# Nanobody mutations against holo-[acyl-carrier-protein] synthase

The target is holo-[acyl-carrier-protein] synthase from Planctomycetota.

Target sequence: MSEIIGVGAEITECLRVARMIDRYGEQFVDRVFTKEEVRFCRDRKFPSRHFAAHWAAKQAVLRALGLSWGRGINWRDMEIRSNGSGGWTVALRGAVRDHVEQIGATRILVAMAHCRTYATGYATALGARSNDD

Starting nanobody, numbered sequentially along the chain: QVQLVESGGALVQPGGSLRLSCAASGFDIKVAIVRWYRQAPGKEREWVAGMMSMMDMISYEDSVKGRFTISRDDARNTVYLQMNSLKPEDTAVYYCNVELPREYWGQGTQVTVSS

Modelled complex:
Amino acid sequence: MSEIIGVGAEITECLRVARMIDRYGEQFVDRVFTKEEVRFCRDRKFPSRHFAAHWAAKQAVLRALGLSWGRGINWRDMEIRSNGSGGWTVALRGAVRDHVEQIGATRILVAMAHCRTYATGYATALGARSNDD
Amino acid sequence: QVQLVESGGALVQPGGSLRLSCAASGFDIKVAIVRWYRQAPGKEREWVAGMMSMMDMISYEDSVKGRFTISRDDARNTVYLQMNSLKPEDTAVYYCNVELPREYWGQGTQVTVSS
């Protein structure tokens, strides 16, 4: 049976993310999002809401893993992906992937949502309880 | 050319304060992720504080929260680490690091907290 290693949640104002995109453009967008995420968000009717949701999801993943962005985490080492059935997954690489392996996490569950004004992300890190000898 | 110059390290008594500076040239510190690290003799380098100005985000390692403050002066293109209530455990070489997205490191500045 899987054990919860951590849980993370984040809420972000869509307008805050829209302002960062307007002010910093590619310096912000390319720092935080992968090319695939940018293409996905820009294909939507309201791109900034989707960028905000992806941002919130990445923050939630870090919180669920007990990581701080300040410890040299590359935001693009977390790629939020559609699973084709209305849900979301996260692909991990680099230092984030190494940390996941270190703490014994075997699955990261991701959810996100948004409305006009807010976006939310939720993440749960699951692993097997270590009770073997 | 990107350059980082740390300064402000000194010998100080426990309970004292120091202000470290990381003067940057060749880029605007507002678009960088700026981090402070430290390394005590015989130990691995550890993260102390980080600042991502584009996002108005600051984060601290637990053992320094409430005692250390990271800030910036845009006119001088400089990042500061204000260290208050210093303890012997804070003794280390302190390094400034920036990500642009390539990483750059300063030379380090020695902080010694001793009676």
């Amino acid at each position: 049976m899987s054990e919860i290693i951590g849980v993370g949640a984040e809420i972000t104002e869509c307008l805050r993310v829209a302002r960062m995109i307007d002010r910093y453009g590619e310096q912000f967008v390319d720092r935080v999002f992968t090319k695939e995420e940018v293409r996905f968000c820009r294909d939507r009717k309201f791109p900034s809401r989707h960028f905000a949701a992806h941002w919130a999801a990445k923050q939630a993943v870090l919180r669920a893993l007990g990581l701080s962005w300040g410890r040299g985490i590359n935001w693009r080492d977390m790629e939020i992906r559609s699973n084709g059935s209305g849900g979301w997954t996260v692909a991990l690489r680099g230092a984030v992937r190494d940390h996941v392996e270190q703490i014994g996490a075997t699955r990261i569950l991701v959810a996100m949502a948004h409305c006009r004004t807010y976006a939310t992300g939720y993440a749960t890190a699951l692993g097997a309880r270590s009770n073997d000898d | 050319q990107v350059q980082l110059v740390e300064s402000g390290g000194a010998l100080v008594q426990p309970g004292g304060s120091l202000r470290l500076s990381c003067a940057a040239s060749g880029f605007d510190i507002k678009v960088a992720i700026v981090r402070w690290y430290r390394q005590a003799p015989g130990k691995e380098r550890e993260w102390v504080a980080g600042m991502m100005s584009m996002m108005d985000m600051i984060s601290y390692e637990d053992s320094v929260k409430g005692r250390f403050t990271i800030s910036r002066d845009d006119a001088r293109n400089t990042v500061y680490l204000q260290m208050n209530s210093l303890k012997p455990e804070d003794t280390a070489v302190y390094y400034c690091n920036v990500e642009l997205p390539r990483e750059y490191w300063g030379q380090g500045t020695q902080v010694t907290v001793s009676s």

All structures and binding effects here are computed predictions, not experimental measurements.

## The target's helices around Phe28 and Arg31

The first mutant has leucine in place of Met55, a CDR2 residue that rests against the target's Met20, Phe28 and Trp55 and hydrogen-bonds through the backbone with its Arg16. The mutation is predicted to be harmful, so the starting design remains the current lead. Leucine keeps the same partners, and the contacts do not explain the loss. Methionine's longer, flexible chain may simply fit better.

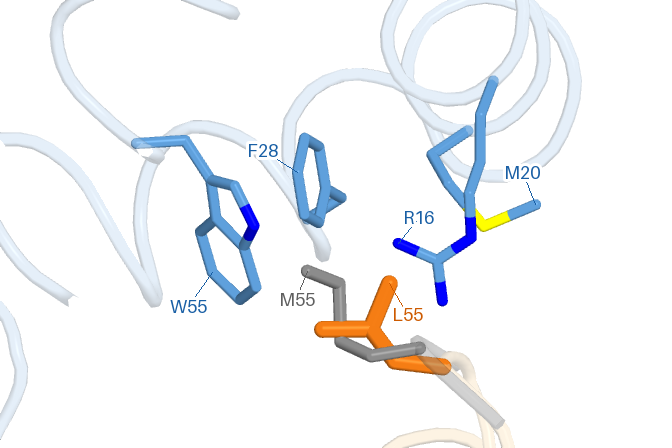
Leucine (orange) in place of Met55 (gray), with the target's Arg16, Met20, Phe28 and Trp55 in blue. In every panel, a dashed line is a polar contact in that particular model; the description keeps to bonds found in a majority of the models.

Next come isoleucine in place of Val31 (CDR1), phenylalanine in place of both Ser53 and Met54 (CDR2), and tyrosine in place of Glu99 (CDR3). Val31 touches the target's Gln27 and makes a backbone hydrogen bond with its Arg31. Met54 lies against the target's Tyr24, Gln27 and Phe28, Glu99 grazes Arg31, and Ser53 has no lasting partner. The set is predicted to be very harmful and is dropped. Ile31 keeps valine's contacts and Phe53 finds none. Phe54 trades the target's Gln27 for Met20 and Arg31, and Tyr99 reaches Asn74. The added bulk may fit poorly, but no single mutation can be blamed.

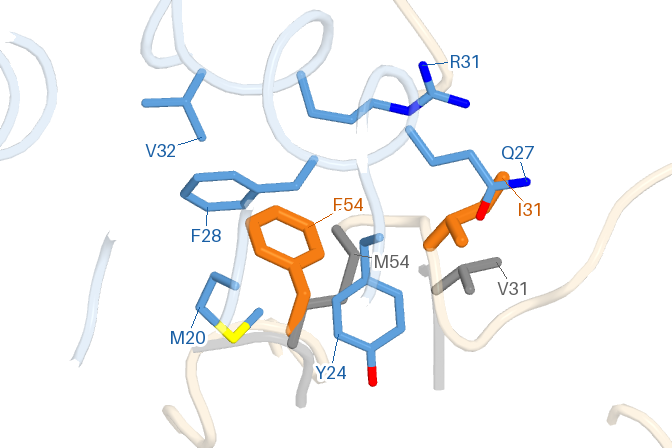
Phenylalanine in place of Met54 and isoleucine in place of Val31, with the target's Met20, Tyr24, Gln27, Phe28 and Arg31.

Another mutant combines phenylalanine in place of Ser53 with aspartate in place of each of Glu99, Leu100 and Pro101, CDR3 residues that only brush the target's Arg31. This combination is predicted to be harmful, and the lead stands. Asp99 makes a backbone hydrogen bond with that arginine and Asp100 a salt bridge, while Phe53 and Asp101 have no stable partners. Clustering negative charges and losing proline's stiffness could outweigh the new bonds.

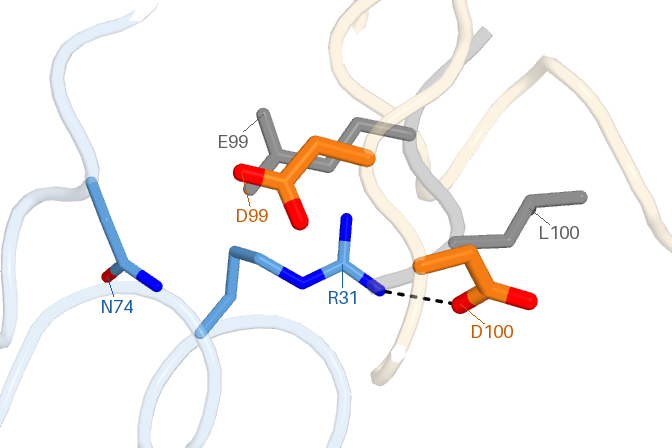
Aspartate in place of Glu99 and Leu100, with the target's Arg31 and Asn74.

Aspartate in place of Leu100, at the edge of the target's Arg31, is then tried alone. It too is predicted to be harmful and is left behind. The salt bridge forms again, but the binder's Arg35 loses its hydrogen bond to the backbone of the target's Trp69. An ion pair must repay the cost of stripping water from both charges, and this one probably does not.

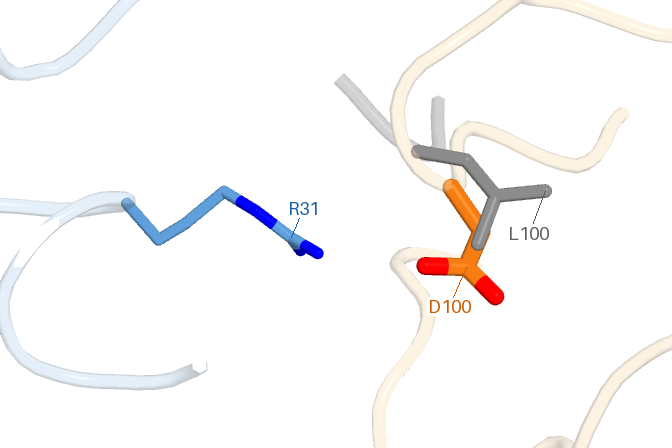
Aspartate in place of Leu100, with the target's Arg31.

## CDR2 and the target's aromatic residues

The next mutant carries glycine in place of Met52, phenylalanine in place of Met54, serine in place of Ile58 and histidine in place of Glu99. Met52 leans on the target's Trp69, which Ile58 just reaches. Met54 covers the target's Tyr24, Gln27 and Phe28, and Glu99 skims Arg31. Together the mutations are predicted to be severely harmful, and none is kept. The complex cannot be modelled reliably, so the new contacts are unknown. Removing the side chain at position 52 plausibly leaves a gap beside Trp69.

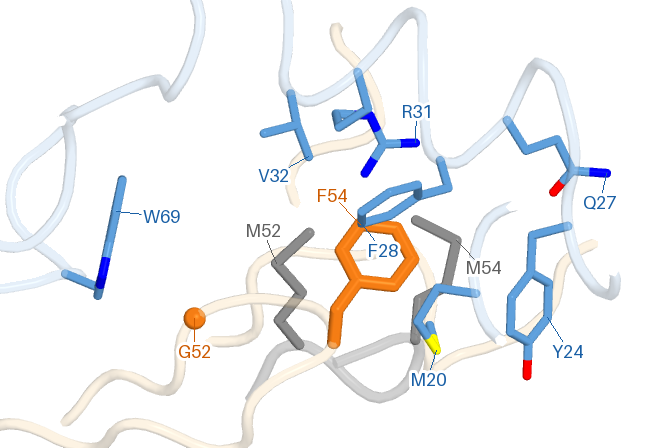
Phenylalanine in place of Met54 and glycine in place of Met52, with the target's Tyr24, Gln27, Phe28 and Trp69.

Isoleucine in place of Val31 returns, now with proline in place of Met54, leucine in place of Ile58 and glycine in place of Ser59. Val31 and Met54 share the target's helical surface around Gln27. Ile58 and Ser59 adjoin its Trp69, and Ser59 also hydrogen-bonds to its Ser68. The mutant is predicted to be strongly harmful and is discarded. No trustworthy binding arrangement emerges. Proline restricts the backbone and glycine loosens it, so CDR2 may have lost its shape.

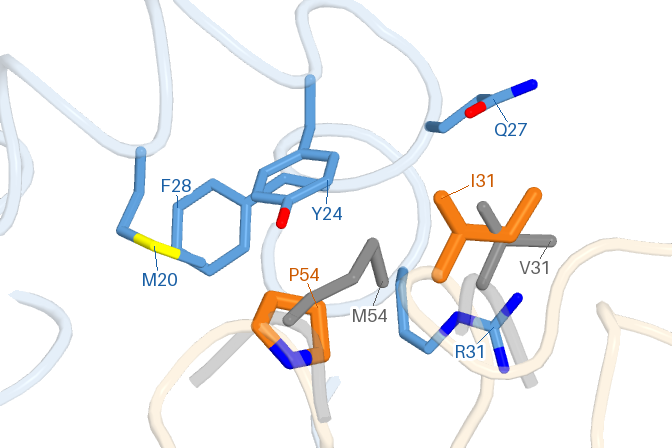
Proline in place of Met54 and isoleucine in place of Val31, with the target's Tyr24, Gln27, Phe28 and Arg31.

A further mutant has tryptophan in place of Val31, isoleucine in place of Met52, and glutamine in place of both Met54 and Met57. The old residues at 31 and 54 meet the target's helices around Gln27. Met52 and Met57 both touch its Trp69, and Met57 also its Trp55. These mutations are predicted to be very harmful as a group, leaving the lead unchanged. The nanobody shifts, with Trp31 now against the target's Arg19, Met20, Arg23 and Tyr24. Ile52 meets both of the target's tryptophans, 55 and 69. Gln54 touches only Met20, and Gln57 hydrogen-bonds to the target's Glu10 and Gln59. The new polar bonds seem a poor exchange for hydrophobic cover of the aromatic rings.

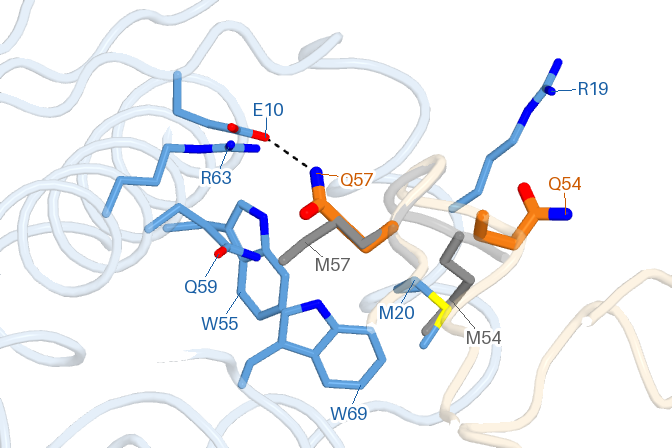
Glutamine in place of Met57 and Met54, with the old binder overlaid on the new pose and the target's Glu10, Met20, Trp55, Gln59 and Trp69.

Lysine in place of Met57 alters just the residue spanning the target's Trp55 and Trp69. The exchange is predicted to be harmful and is not retained. Lys57 forms a salt bridge with the target's Glu10, but it leaves Trp55 and comes close to the like-charged Arg63. Repulsion and lost hydrophobic contact probably outweigh the ion pair.

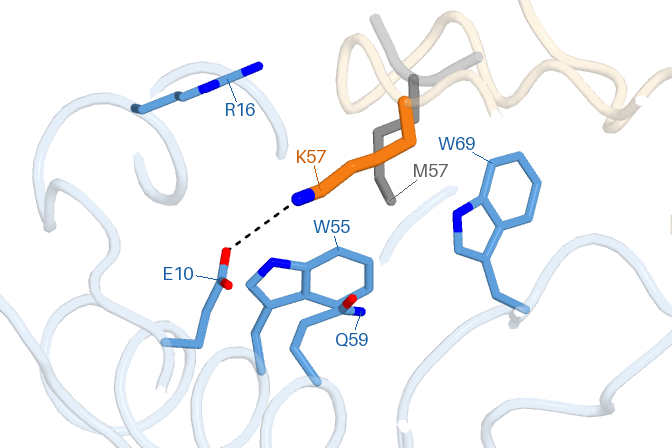
Lysine in place of Met57, with the target's Glu10, Trp55 and Trp69.

## The target's Trp69–Asn74 loop and its surroundings

The following mutant has aspartate in place of Gly50, a CDR2 residue in only faint contact with the target's Trp69. This mutation is predicted to be helpful, and the mutant becomes the current lead. Asp50 sits against the target's Trp69 and Gly70 and hydrogen-bonds to the backbone of Arg71 and Gly72. The binder's Arg35 gives up its bonds to the backbone of Trp69 and Gly70 for one to Ile73, and the binder's Trp47 loses its bond to Gly70. Met52 and Met57 now reach the target's Trp75. A short carboxylate is a good acceptor for backbone NH groups, and it likely anchors the loop where glycine offered no side chain.

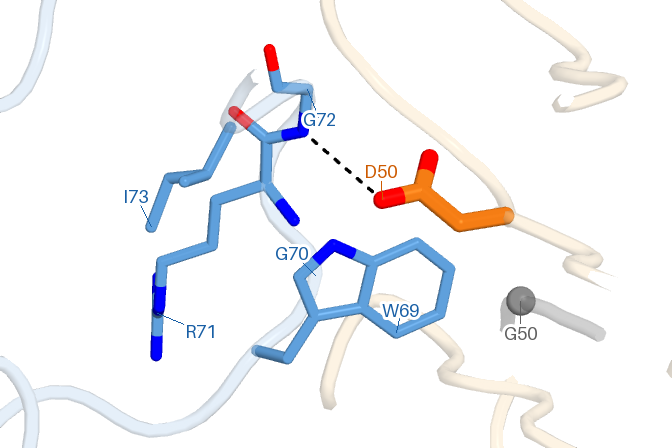
Aspartate in place of Gly50, with the target's loop from Trp69 to Ile73.

Onto this lead go phenylalanine in place of Ser53, glutamine in place of both Glu99 and Glu103, and lysine in place of Pro101. Glu99 now rests on the target's Asn74, and Pro101 grazes its Arg31 and Arg76. Ser53 and Glu103 have no consistent partners. The set is predicted to be helpful and is carried forward whole as the current lead. Gln99 adds a hydrogen bond to Asn74. Phe53 lightly touches the target's Tyr24, Lys101 brushes its Asp30 and Arg31, and Gln103 stays free. The new bond and a less negative CDR3 near the target's arginines may both contribute, though their shares cannot be separated.

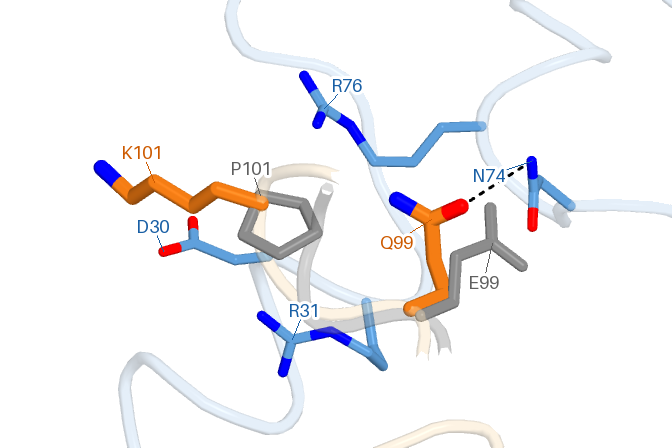
Glutamine in place of Glu99 and lysine in place of Pro101, with the target's Asp30, Arg31, Asn74 and Arg76.

## Between the target's helices and loop

The next mutant brings leucine in place of Ala32, histidine in place of Phe53, glutamate in place of Met54 and glycine in place of Lys101. Met54 has the broadest footing, on the target's Tyr24, Gln27, Phe28 and Arg31. The others lightly touch the target: Ala32 at Arg31, Phe53 at Tyr24, and Lys101 at Asp30 and Arg31. The result is predicted to be highly harmful, so the lead holds. The nanobody cannot be placed with confidence. A charge on the aromatic surface under position 54 is one possible cause.

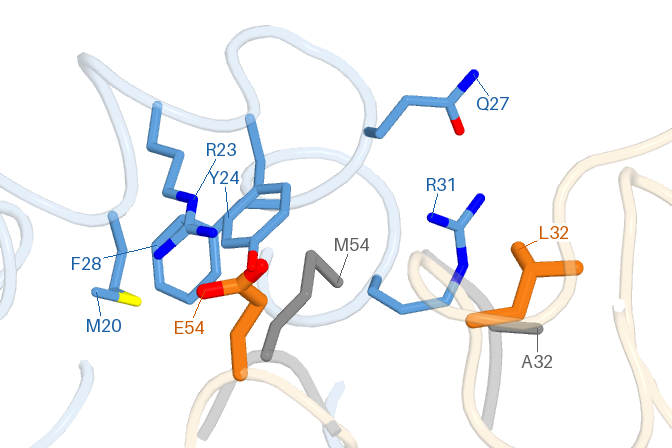
Glutamate in place of Met54 and leucine in place of Ala32, overlaid on the earlier design's pose, with the target's Tyr24, Gln27, Phe28 and Arg31.

Tyrosine in place of Met52 changes a residue that now contacts the target's Arg31, Trp69 and Trp75. It is predicted to be very harmful and is set aside. Tyr52 keeps those partners and adds the target's Val32, while Met54 trades Arg31 for Met20. The contacts alone do not account for so large a loss. Tyrosine's hydroxyl may be crowded, or buried without a hydrogen-bond partner.

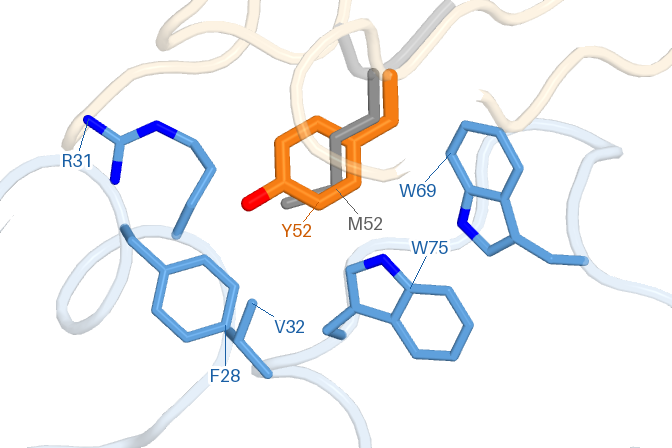
Tyrosine in place of Met52, with the target's Phe28, Arg31, Val32, Trp69 and Trp75.

Another set has glutamate in place of Arg35, valine in place of Ile58, histidine in place of Leu100 and arginine in place of Lys101. Arg35, in CDR1, lies along the target's Gly72 and hydrogen-bonds to Asn74 and the Ile73 backbone. Leu100 now rests on the target's Arg31 and shares a backbone hydrogen bond with it. Ile58 skims the target's Trp69, and Lys101 its Asp30 and Arg31. This mutant is predicted to be severely harmful and goes no further. It yields no dependable model of the complex. Charge reversal at position 35 is a likely suspect, since glutamate cannot donate hydrogen bonds as arginine does.

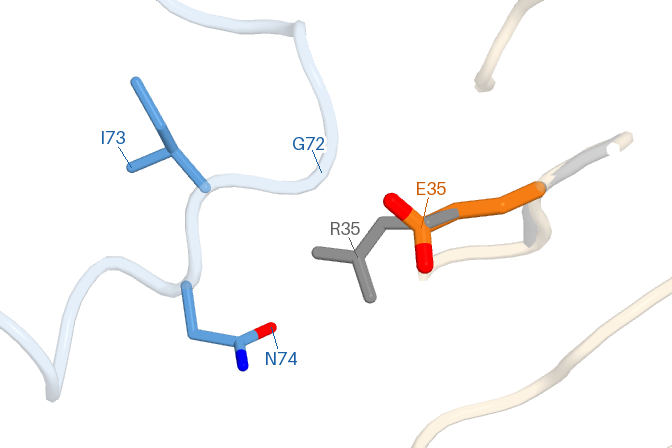
Glutamate in place of Arg35, overlaid on the earlier design's pose, with the target's Gly72, Ile73 and Asn74.

Leucine in place of Val31 is then combined with phenylalanine in place of Ile33, tyrosine in place of Phe53 and glutamine in place of Ser59. Val31 meets the target's Tyr24, Gln27 and Arg31, and Ile33 its Arg31 and Trp69. Phe53 grazes Tyr24, and Ser59 hydrogen-bonds to the Trp69 backbone. The combination is predicted to be very harmful and is not adopted. How it would bind remains uncertain. Every replacement is larger than the original, so crowding is plausible.

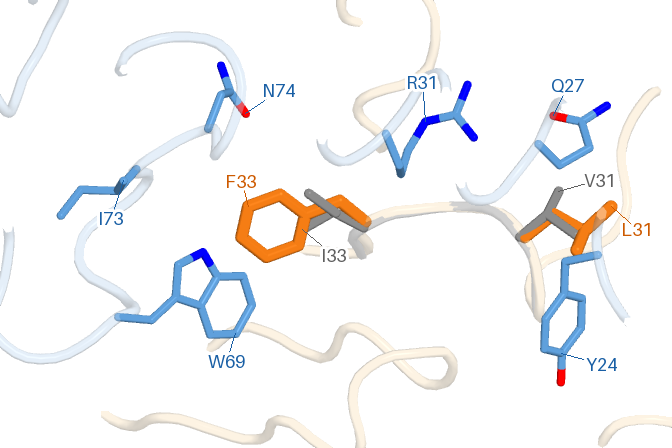
Phenylalanine in place of Ile33 and leucine in place of Val31, overlaid on the earlier design's pose, with the target's Tyr24, Gln27, Arg31 and Trp69.

Phenylalanine in place of Met52 revisits the position beside the target's Arg31, Trp69 and Trp75. The mutation is predicted to be helpful and joins the lead. Phe52 keeps those contacts and extends to the target's Phe28, Val32 and Trp55, although the binder's Ile33 loses touch with Arg31. The ring appears to fill a largely hydrophobic pocket better than methionine does. Tyrosine differs only by its hydroxyl, which suggests that the pocket welcomes the ring but cannot accommodate that polar tip.

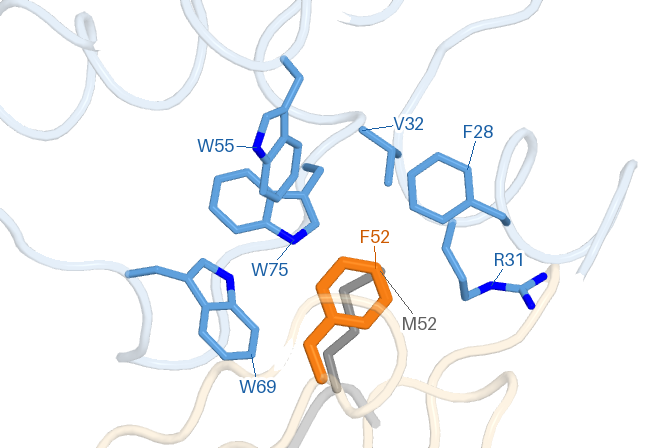
Phenylalanine in place of Met52, with the target's Phe28, Arg31, Val32, Trp55, Trp69 and Trp75.

## The interface as a whole

That mutant is the best design overall: QVQLVESGGALVQPGGSLRLSCAASGFDIKVAIVRWYRQAPGKEREWVADMFFMMDMISYEDSVKGRFTISRDDARNTVYLQMNSLKPEDTAVYYCNVQLKRQYWGQGTQVTVSS

It carries Asp50, Phe52, Phe53, Gln99, Lys101 and Gln103. Its interface is modelled with confidence, and it is predicted to bind far better than the starting nanobody.

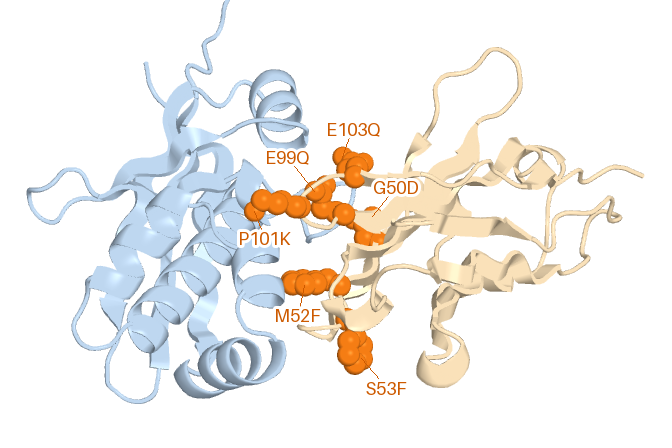
The final complex, with the target in pale blue, the binder in pale orange and the side chains that differ from the start as orange spheres.

The predictions favor a hydrophobic CDR2 against the target's Phe28, Trp55, Trp69 and Trp75. Phenylalanine suits binder position 52, and methionine does better than leucine at 55 and lysine at 57. Met54 and Val31 also seem worth keeping, although they were only replaced alongside other mutations.

Along the target's loop, the predictions favor hydrogen bonding: a short acceptor, aspartate, at binder position 50, with Arg35 and Ser59 retained. In CDR3 they favor Leu100 against the target's Arg31. They also support neutral Gln99 beside its Asn74 and Lys101, which pairs with its Asp30 in the final model, though these two were only tested within a group.

The models argue against a hydroxyl on the ring at position 52, against enlarging several contact residues at once, and against trading a hydrophobic residue at 57 or 100 for a charge merely to gain a salt bridge.